# Single swaps in a nanobody designed against a KilA-N domain protein

The target was a KilA-N DNA-binding domain-containing protein from Rhodobacterales.

Target sequence: MSAAKFGRSVGLRDHGGFIALIEAGHVSAIRQKNPKTGRQQYWLSEEEIASFHGRFVTLTTLSNETGHHRNTLKSLLEASRVARFSQDDRDFGANFLREEAIAALQ

Starting nanobody (the binder, numbered sequentially along its chain): EVQLVESGGGLVQAGESLRLSCAASGSSSLFVIMGWYRQPPGKQREGVAAIYPGDVTEYAESVKGRFAISKANAKNTVYLQMNSLRPEDTAVYYCKVYDPSRAYWGQGTQVTVSS

Co-folded model of the target and the binder:
């Protein structure tokens, strides 16, 4: 799956979001030239996708997993002081460490 | 330990339909990807369909529009609806599921489509 398709499916923006996770080394992907456009793209294997879901949740994926509305989850995470995943004051959108987010919902 | 059991295979005529099921048992693991692969006679195993979180689906080009993947999370079960079957769909069909750590494979179910 392309990184652009995957990032959209989990509710992360391309720029400063899912692509930034890959470039910061938090997600493994294969860099590959698109033969149609000539632009570099990232591609994820099923193993890399499964690994992402083991480490992270987004508001989109957590909503699908729990059945809670996104706004409810946002409020619960804020009340428990669970911050967006970040590195060196960079965040990657509404992306959270799975263990922290799950713990906040108990 | 995780075990996957496929069912719903069999012998059908071209143009007919089958529904495959794959039930995961013996684990409370979170399955984040579920999919179907097939091995035609004398060929390598190939991907057929996958379902990802958020109900994002992918299909092999040869089955797109004819096959539909779905899941029942409460039952840890993935389904493959196979419509408008063709003789070239004849294969052993395997389910494959991922938890965050590894993949698990089913034992396979035979699908045979006669002309």
């Amino acid at each position: 799956m392309s990184a652009a398709k995957f990032g959209r499916s989990v509710g992360l923006r391309d720029h400063g979001g899912f692509i930034a996770l890959i470039e910061a080394g938090h997600v493994s992907a294969i860099r590959q030239k698109n033969p149609k456009t000539g632009r570099q793209q990232y591609w994820l294997s099923e193993e890399e996708i499964a690994s992402f879901h083991g480490r992270f949740v987004t508001l989109t994926t957590l909503s699908n997993e729990t059945g809670h509305h996104r706004n409810t989850l946002k409020s619960l995470l804020e009340a428990s002081r669970v911050a967006r995943f970040s590195q060196d004051d960079r965040d990657f959108g509404a992306n959270f460490l799975r263990e922290e987010a799950i713990a906040a919902l108990q | 330990e995780v075990q996957l059991v496929e069912s719903g295979g069999g012998l059908v005529q071209a143009g007919e339909s089958l529904r495959l099921s794959c039930a995961a048992s013996g684990s409370s693991s979170l399955f984040v990807i579920m999919g179907w692969y097939r091995q035609p006679p004398g060929k390598q195993r190939e991907g057929v369909a996958a379902i990802y979180p958020g109900d994002v689906t992918e299909y092999a080009e040869s089955v797109k529009g004819r096959f539909a993947i779905s899941k029942a999370n409460a039952k840890n079960t993935v389904y493959l609806q196979m419509n408008s079957l063709r003789p070239e769909d004849t294969a052993v069909y395997y389910c494959k599921v991922y938890d965050p750590s590894r993949a698990y494979w089913g034992q396979g179910t035979q699908v045979t489509v006669s002309s």

All structures and binding effects described here were predicted by computation, not measured.

Mutant 1. The swap D99→N replaced an aspartate in the binder's CDR3 that only grazed target A50. The mutant scored below the parent sequence (the best design so far, here the starting one) and was dropped. N99 had no lasting contact with the target. So little contact was at stake that the interface did not explain the result.

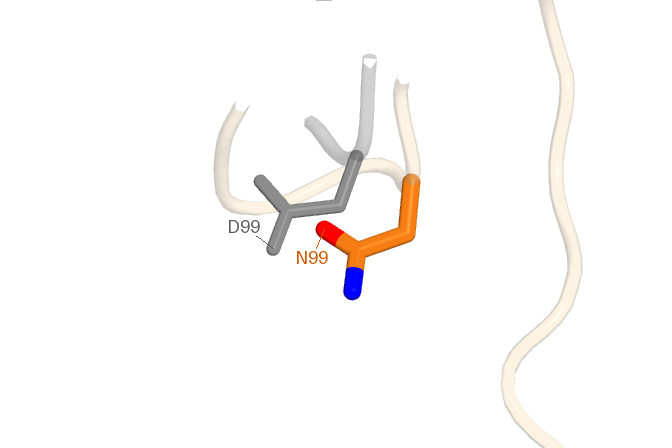
Binder swap D99→N, with the old side chain in gray and the new one in orange; target residues, blue in these close-ups, are too distant to be drawn here. These views use one predicted model apiece and draw its polar contacts as dashes; the text counts only contacts that most of the models share.

Mutant 2. E58→L changed a CDR2 glutamate that lay against target M1 and formed a salt bridge with target K5. Predicted binding was much weaker, and the parent sequence was kept. The mutant could not be placed on the target with confidence. Leucine has no charge to pair with a lysine, so loss of the carboxylate was a likely cause.

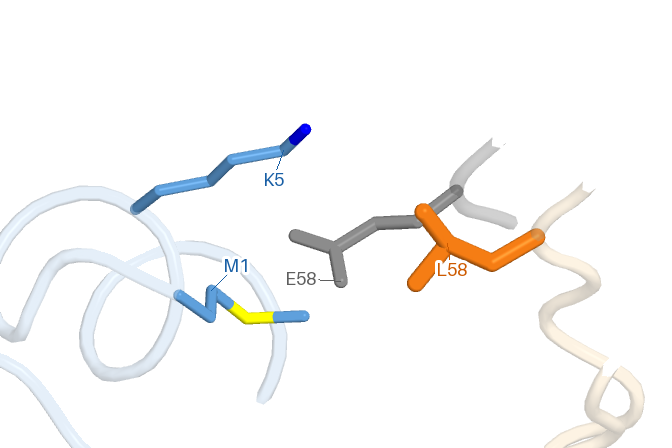
Binder swap E58→L, shown with target M1 and K5.

Mutant 3. I33→F altered a CDR1 residue that rested on E46, I49 and A50 along a target helix. The swap was predicted to diminish binding and was not retained. No reliable binding geometry emerged. Phenylalanine preserves hydrophobic character, which suggested that its large, flat ring suited this space less well than the compact isoleucine.

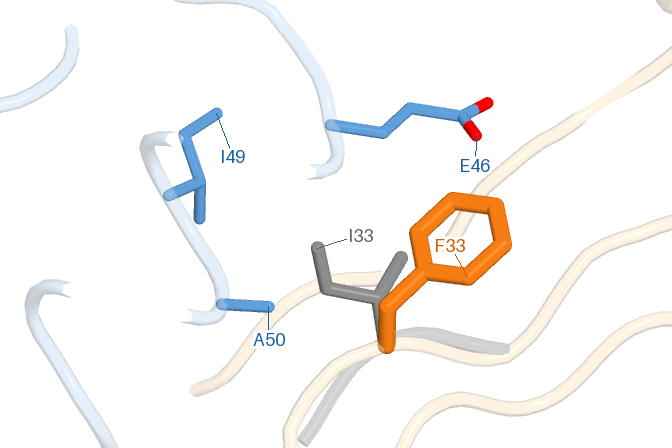
Binder swap I33→F, shown with target E46, I49 and A50.

Mutant 4. Y98→F removed the hydroxyl from a CDR3 tyrosine that hydrogen-bonded to target E46 and E47 and lay against these residues and A50. The change was predicted to be tolerated, with no clear gain, so tyrosine stayed. F98 kept the packing without the hydrogen bonds. The ring therefore seemed to matter more than the hydroxyl, perhaps because water can satisfy surface glutamates about as well.

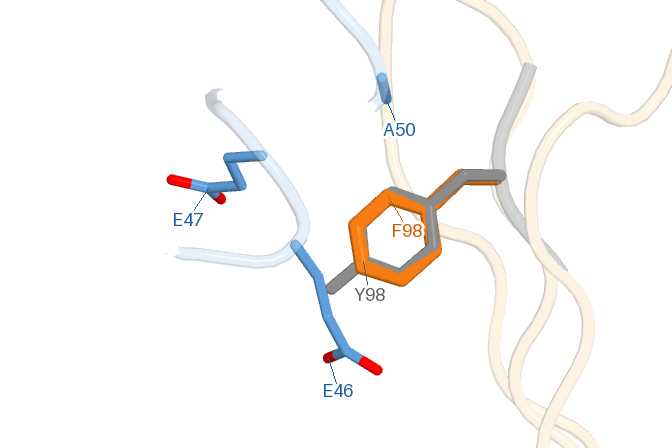
Binder swap Y98→F, shown with target E46, E47 and A50.

Mutant 5. E58→K reversed the charge of the CDR2 residue that touched target M1 and paired with target K5. This mutant came out far behind in the prediction and was discarded. Its position on the target was uncertain. As with leucine, the carboxylate was gone, and the new positive charge may also have repelled K5.

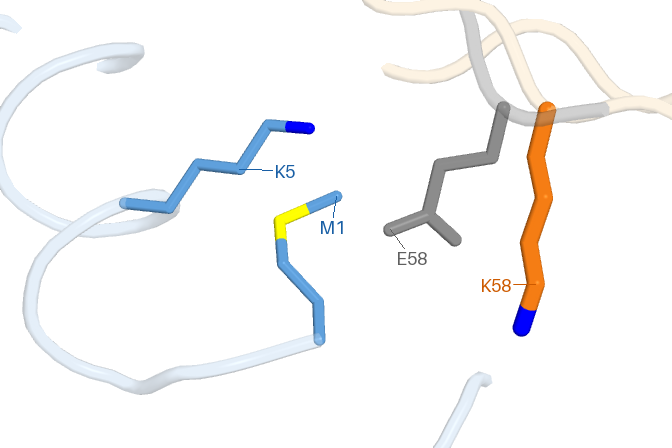
Binder swap E58→K, shown with target M1 and K5.

Mutant 6. E58→W put a large aromatic side chain in place of the same glutamate, beside target M1 and K5. The swap was predicted to be highly damaging, and E58 was retained. Again the modelled complex was unreliable. Aliphatic, basic and aromatic replacements had now fared alike, pointing to a need for the acidic group that all of them lacked.

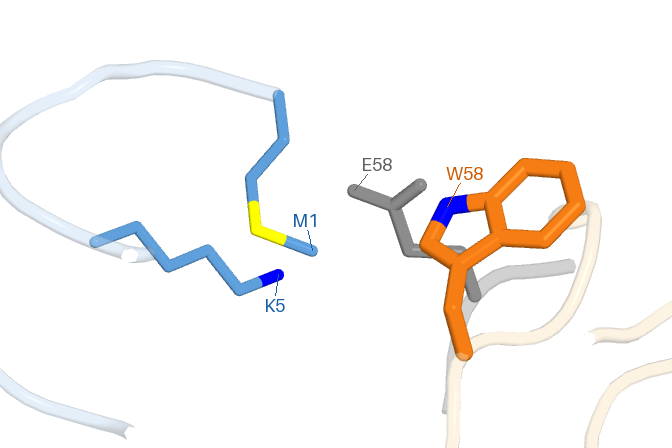
Binder swap E58→W, shown with target M1 and K5.

Mutant 7. P53→Y replaced a CDR2 proline that leaned on target H53. The swap was predicted to boost binding, and the mutant became the parent sequence. Binder Y53 reached target S9, T60, T61 and N64, probably covering surface that the short proline could not. Tyrosine suits such a patch of small and polar residues because it offers a broad ring with a polar tip.

Other contacts shifted too. Binder Y52 and V56 gained packing on target E46 and M1, respectively, and binder E58 gained a hydrogen bond to the M1 backbone. Binder K96 lost its salt bridge with target E46, and binder Y98 no longer lay against target E47.

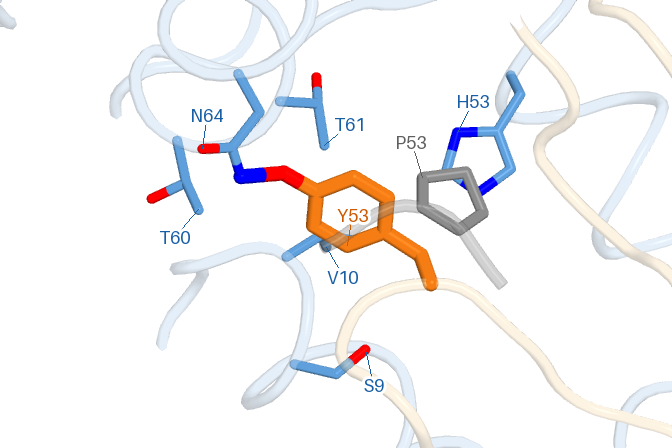
Binder swap P53→Y, shown with target S9, V10, H53, T60, T61 and N64.

Mutant 8. Y52→N shortened a CDR2 residue whose ring contacted target M1, E46 and I49. The mutant scored far below the parent sequence and was set aside. N52 still touched M1 and formed a hydrogen bond to target S9, but no longer reached E46 or I49. Elsewhere, binder Y53 gained hydrogen bonds to the backbone of target T61 and E65, while binder I33 and P100 lost contact with target A50 and R98, respectively. The new polar contacts apparently could not replace the fit of the tyrosine ring.

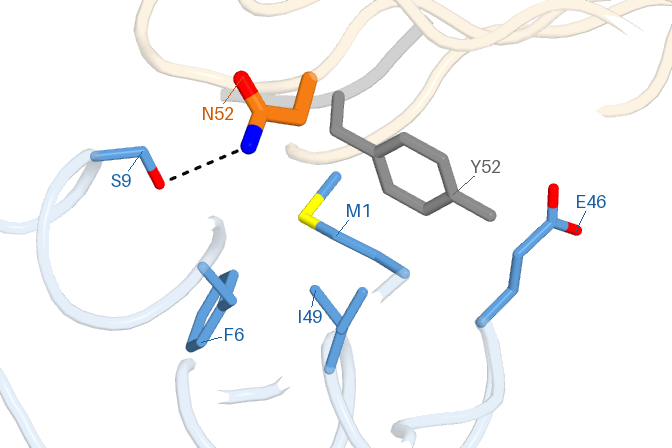
Binder swap Y52→N, shown with target M1, F6, S9, E46 and I49.

Mutant 9. P100→L changed a CDR3 proline that, in the current parent sequence, rested against target R98. Predicted binding was stronger, and the swap was carried forward alongside Y53. L100 kept the R98 contact and also covered target H53 and G54. Binder V32 gained contact with target A50, binder K96 switched its salt bridge from target E47 to E46, and binder Y98 lost its hydrogen bond to E47. Leucine's longer reach probably helped, since a glycine leaves room on a helix surface for a nonpolar side chain to settle.

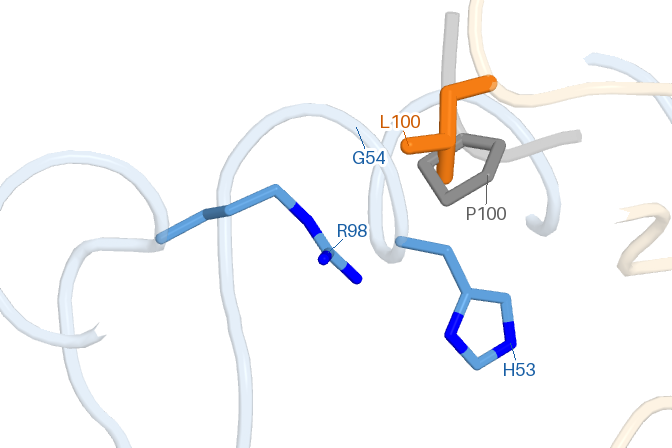
Binder swap P100→L, shown with target H53, G54 and R98.

Mutant 10. D99→Y changed the neighboring CDR3 aspartate, which by then had no persistent target contact. The mutant came out ahead in the prediction and became the parent sequence, now carrying P53→Y/D99→Y/P100→L. Y99 made no persistent contact either, leaving the gain unexplained by the interface. An effect on loop shape was possible. Charge removal alone was an unlikely reason, since asparagine had scored below aspartate, although in an earlier background.

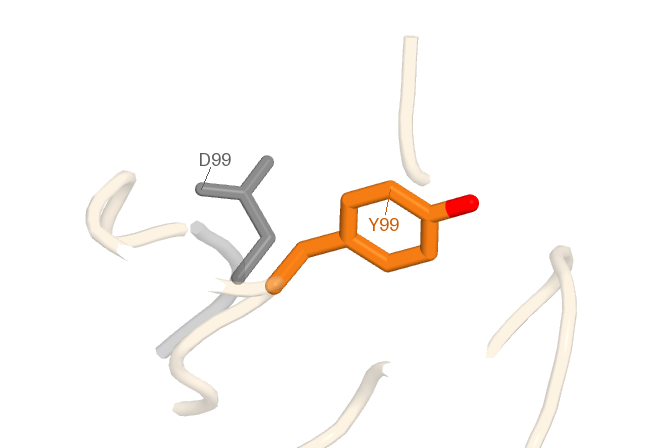
Binder swap D99→Y, with no target residue near enough to be drawn.

Mutant 11. V32→I added a methylene group to a CDR1 residue that touched target H53. Predicted binding was weaker, so valine was kept. I32 still touched H53, and binder I33 gained contact with target A50, but binder L100 lost its contact with H53. The larger side chain may have disturbed the way CDR1 and CDR3 shared this histidine.

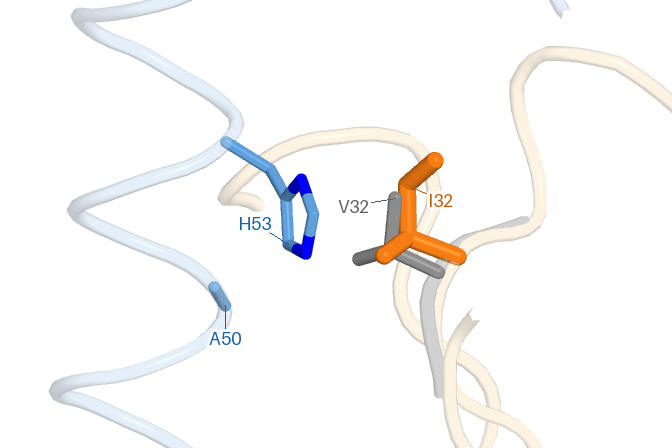
Binder swap V32→I, shown with target A50 and H53.

Mutant 12. S29→Y enlarged a CDR1 serine that lay against target E65. The mutant scored about level with the parent sequence and was not adopted. Y29 contacted the same glutamate and gained no other partner. The position appeared to have room for a ring but little additional target surface for it to cover.

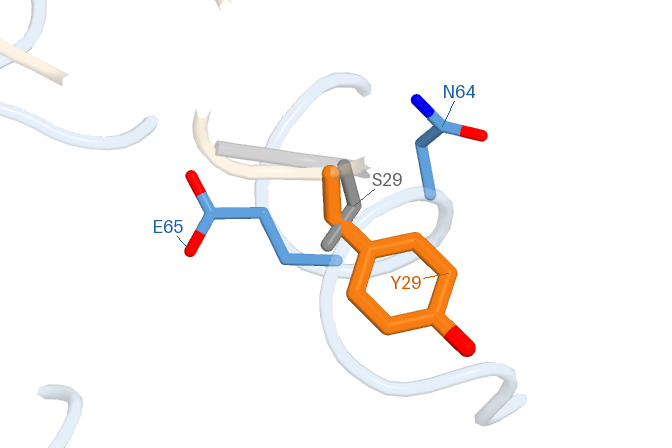
Binder swap S29→Y, shown with target N64 and E65.

Mutant 13. I33→R introduced a long, charged side chain where the CDR1 isoleucine contacted target E46 and I49. The swap was predicted to diminish binding sharply and was rejected. No dependable placement was found, even though E46 offered an opposite charge nearby. Together with the phenylalanine result, this suggested a confined site that favored a compact aliphatic residue.

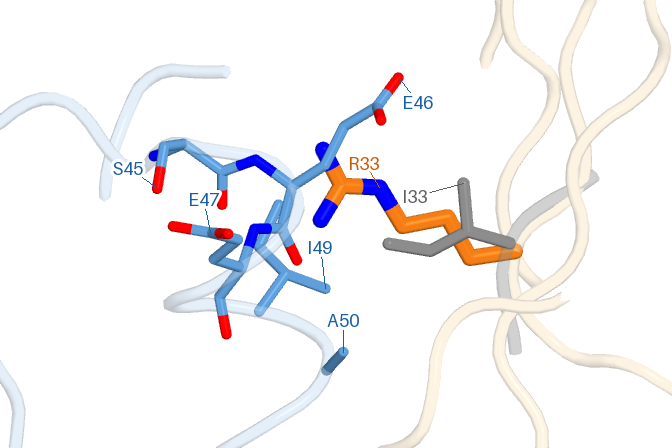
Binder swap I33→R, laid onto the pose of the parent sequence and shown with target S45, E46, E47, I49 and A50.

Mutant 14. S101→Y replaced a CDR3 serine that only brushed target A50, S51 and G54. It came out behind in the prediction, and serine remained. Y101 made the same marginal contacts, so the added bulk brought no useful packing. The contacts did not show why the mutant fell behind.

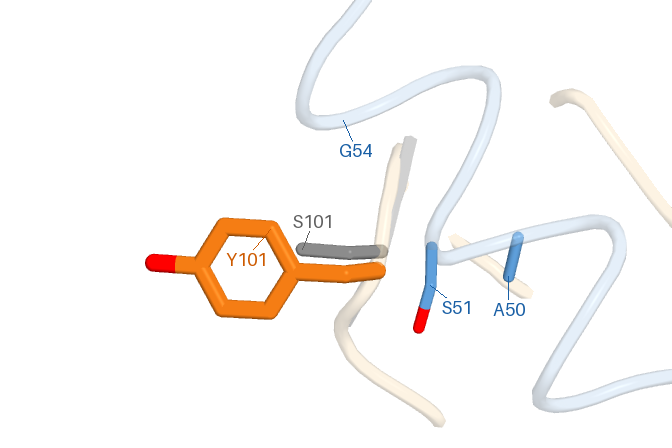
Binder swap S101→Y, shown with target A50, S51 and G54.

Mutant 15. S101→P placed a proline at that same CDR3 position, on the fringe of target A50, S51 and G54. This was predicted to be severely damaging and was not carried forward. P101 had no stable target contact, and binder L30, Y98 and L100 lost their packing on target E65, E47 and R98, respectively. Proline restricts the backbone and lacks an amide hydrogen, so it may have reshaped the loop and displaced more important residues.

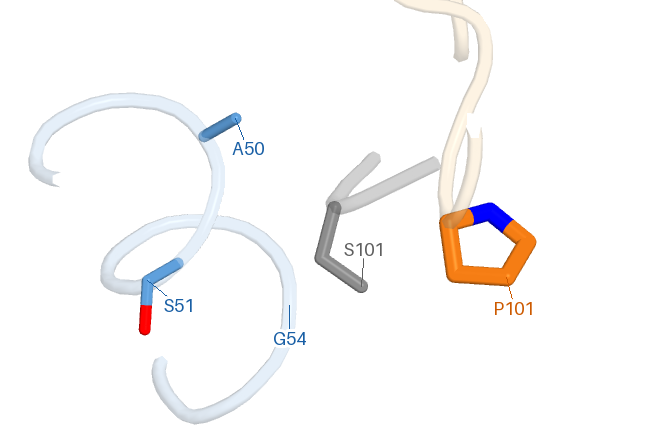
Binder swap S101→P, shown with target A50, S51 and G54.

Mutant 16. Y52→W enlarged the CDR2 ring that lay against target M1, E46 and I49. The mutant scored far below the parent sequence, which was kept. W52 retained M1 and I49 but lost E46. Binder Y53 also lost target T60, and binder E58 lost its hydrogen bond to the M1 backbone. Both a smaller and a larger residue had now given up the E46 contact, suggesting that tyrosine's particular size and shape mattered.

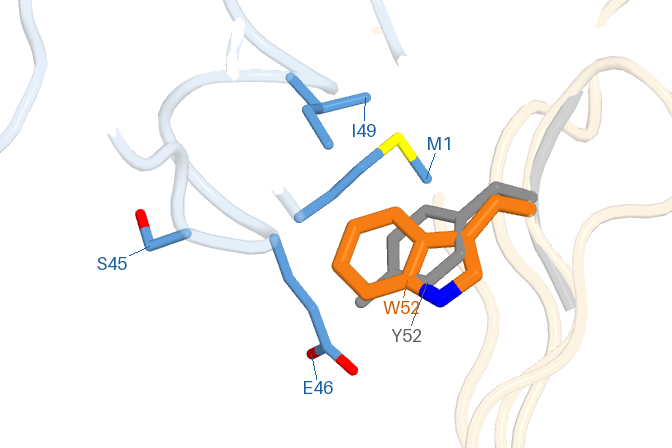
Binder swap Y52→W, shown with target M1, S45, E46 and I49.

Mutant 17. Y53→R replaced the CDR2 tyrosine that by then spanned target S9, V10, H53, T60, T61 and N64. Predicted binding was essentially unchanged, and tyrosine stayed. R53 contacted and hydrogen-bonded to target H53 and formed a salt bridge with target E65, while binder S29 gained a hydrogen bond to the E65 backbone. However, most of the tyrosine's packing was lost, R53 sat near the like charge of target R98, and binder L100 lost contact with H53. These gains and losses probably cancelled.

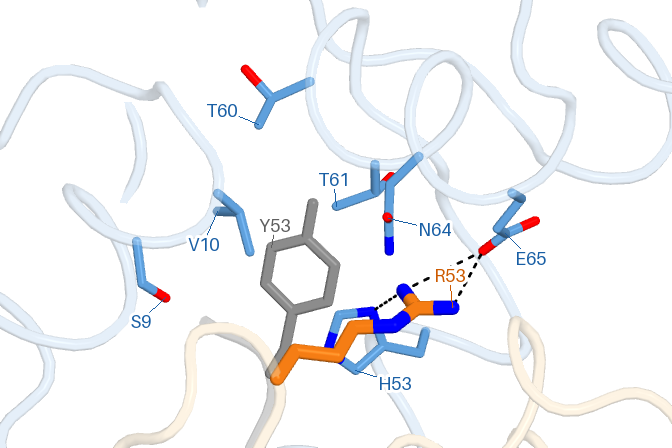
Binder swap Y53→R, shown with target S9, V10, H53, T60, T61, N64 and E65.

Mutant 18. S101→Q lengthened the CDR3 serine that skimmed target A50, S51 and G54. The swap was predicted to be tolerated but offered no advantage, so the parent sequence stood. Q101 settled against G54. A flexible polar side chain seemed easier to accommodate here than tyrosine or proline, though its contact added little.

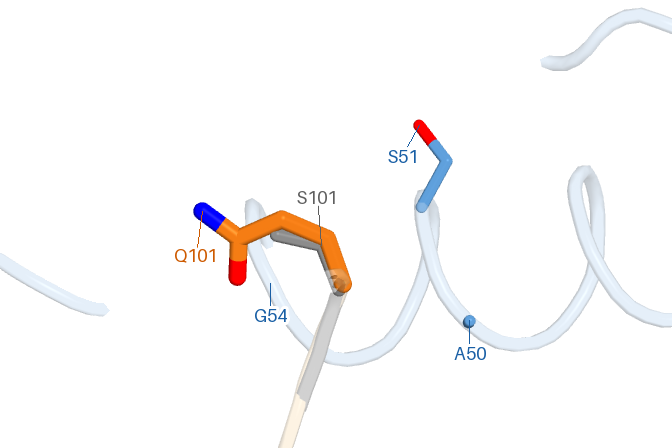
Binder swap S101→Q, shown with target A50, S51 and G54.

The best design overall was mutant 10, P53→Y/D99→Y/P100→L. It scored far above the starting nanobody, and its interface was predicted with confidence.

Final sequence: EVQLVESGGGLVQAGESLRLSCAASGSSSLFVIMGWYRQPPGKQREGVAAIYYGDVTEYAESVKGRFAISKANAKNTVYLQMNSLRPEDTAVYYCKVYYLSRAYWGQGTQVTVSS

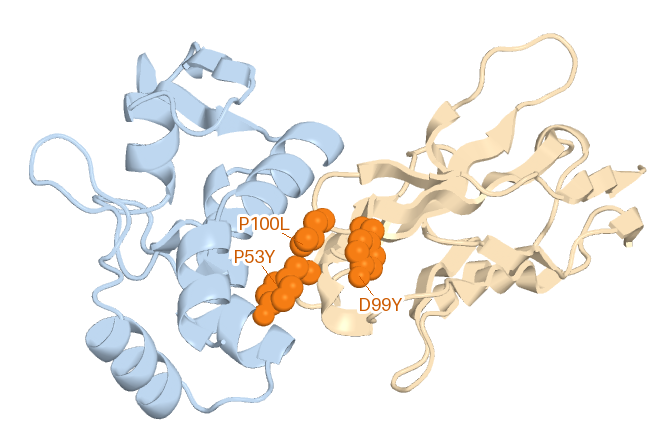
The whole final complex, with the target in pale blue, the binder in pale orange and the side chains that differ from the start as orange spheres.

For this target, the predictions favored close packing along the helical surface from E46 to G54. Binder I33 and Y52 covered target E46 and I49, and binder V32 and L100 shared target H53, with the leucine also reaching target R98. Binder position 98 lay over target E46, E47 and A50, where either tyrosine or phenylalanine served. Binder Y37 and K96 made polar contacts with target E46, but neither was varied.

The predictions also favored glutamate at binder position 58, which paired with target K5 at the start and hydrogen-bonded to the M1 backbone in the final model. Binder position 53 benefited from a long side chain, either tyrosine spread over target S9, V10, H53, T60, T61 and N64, or arginine reaching target E65. Tyrosine was preferred at binder position 99 for reasons the contacts did not reveal.

The binder changes to avoid, according to the predictions, were removing the acid at 58, resizing Y52, enlarging V32 or I33, and placing asparagine at 99 or tyrosine or proline at 101. Added bulk tended to help where it reached more target surface, and to be disfavored where the existing side chain already appeared to fit.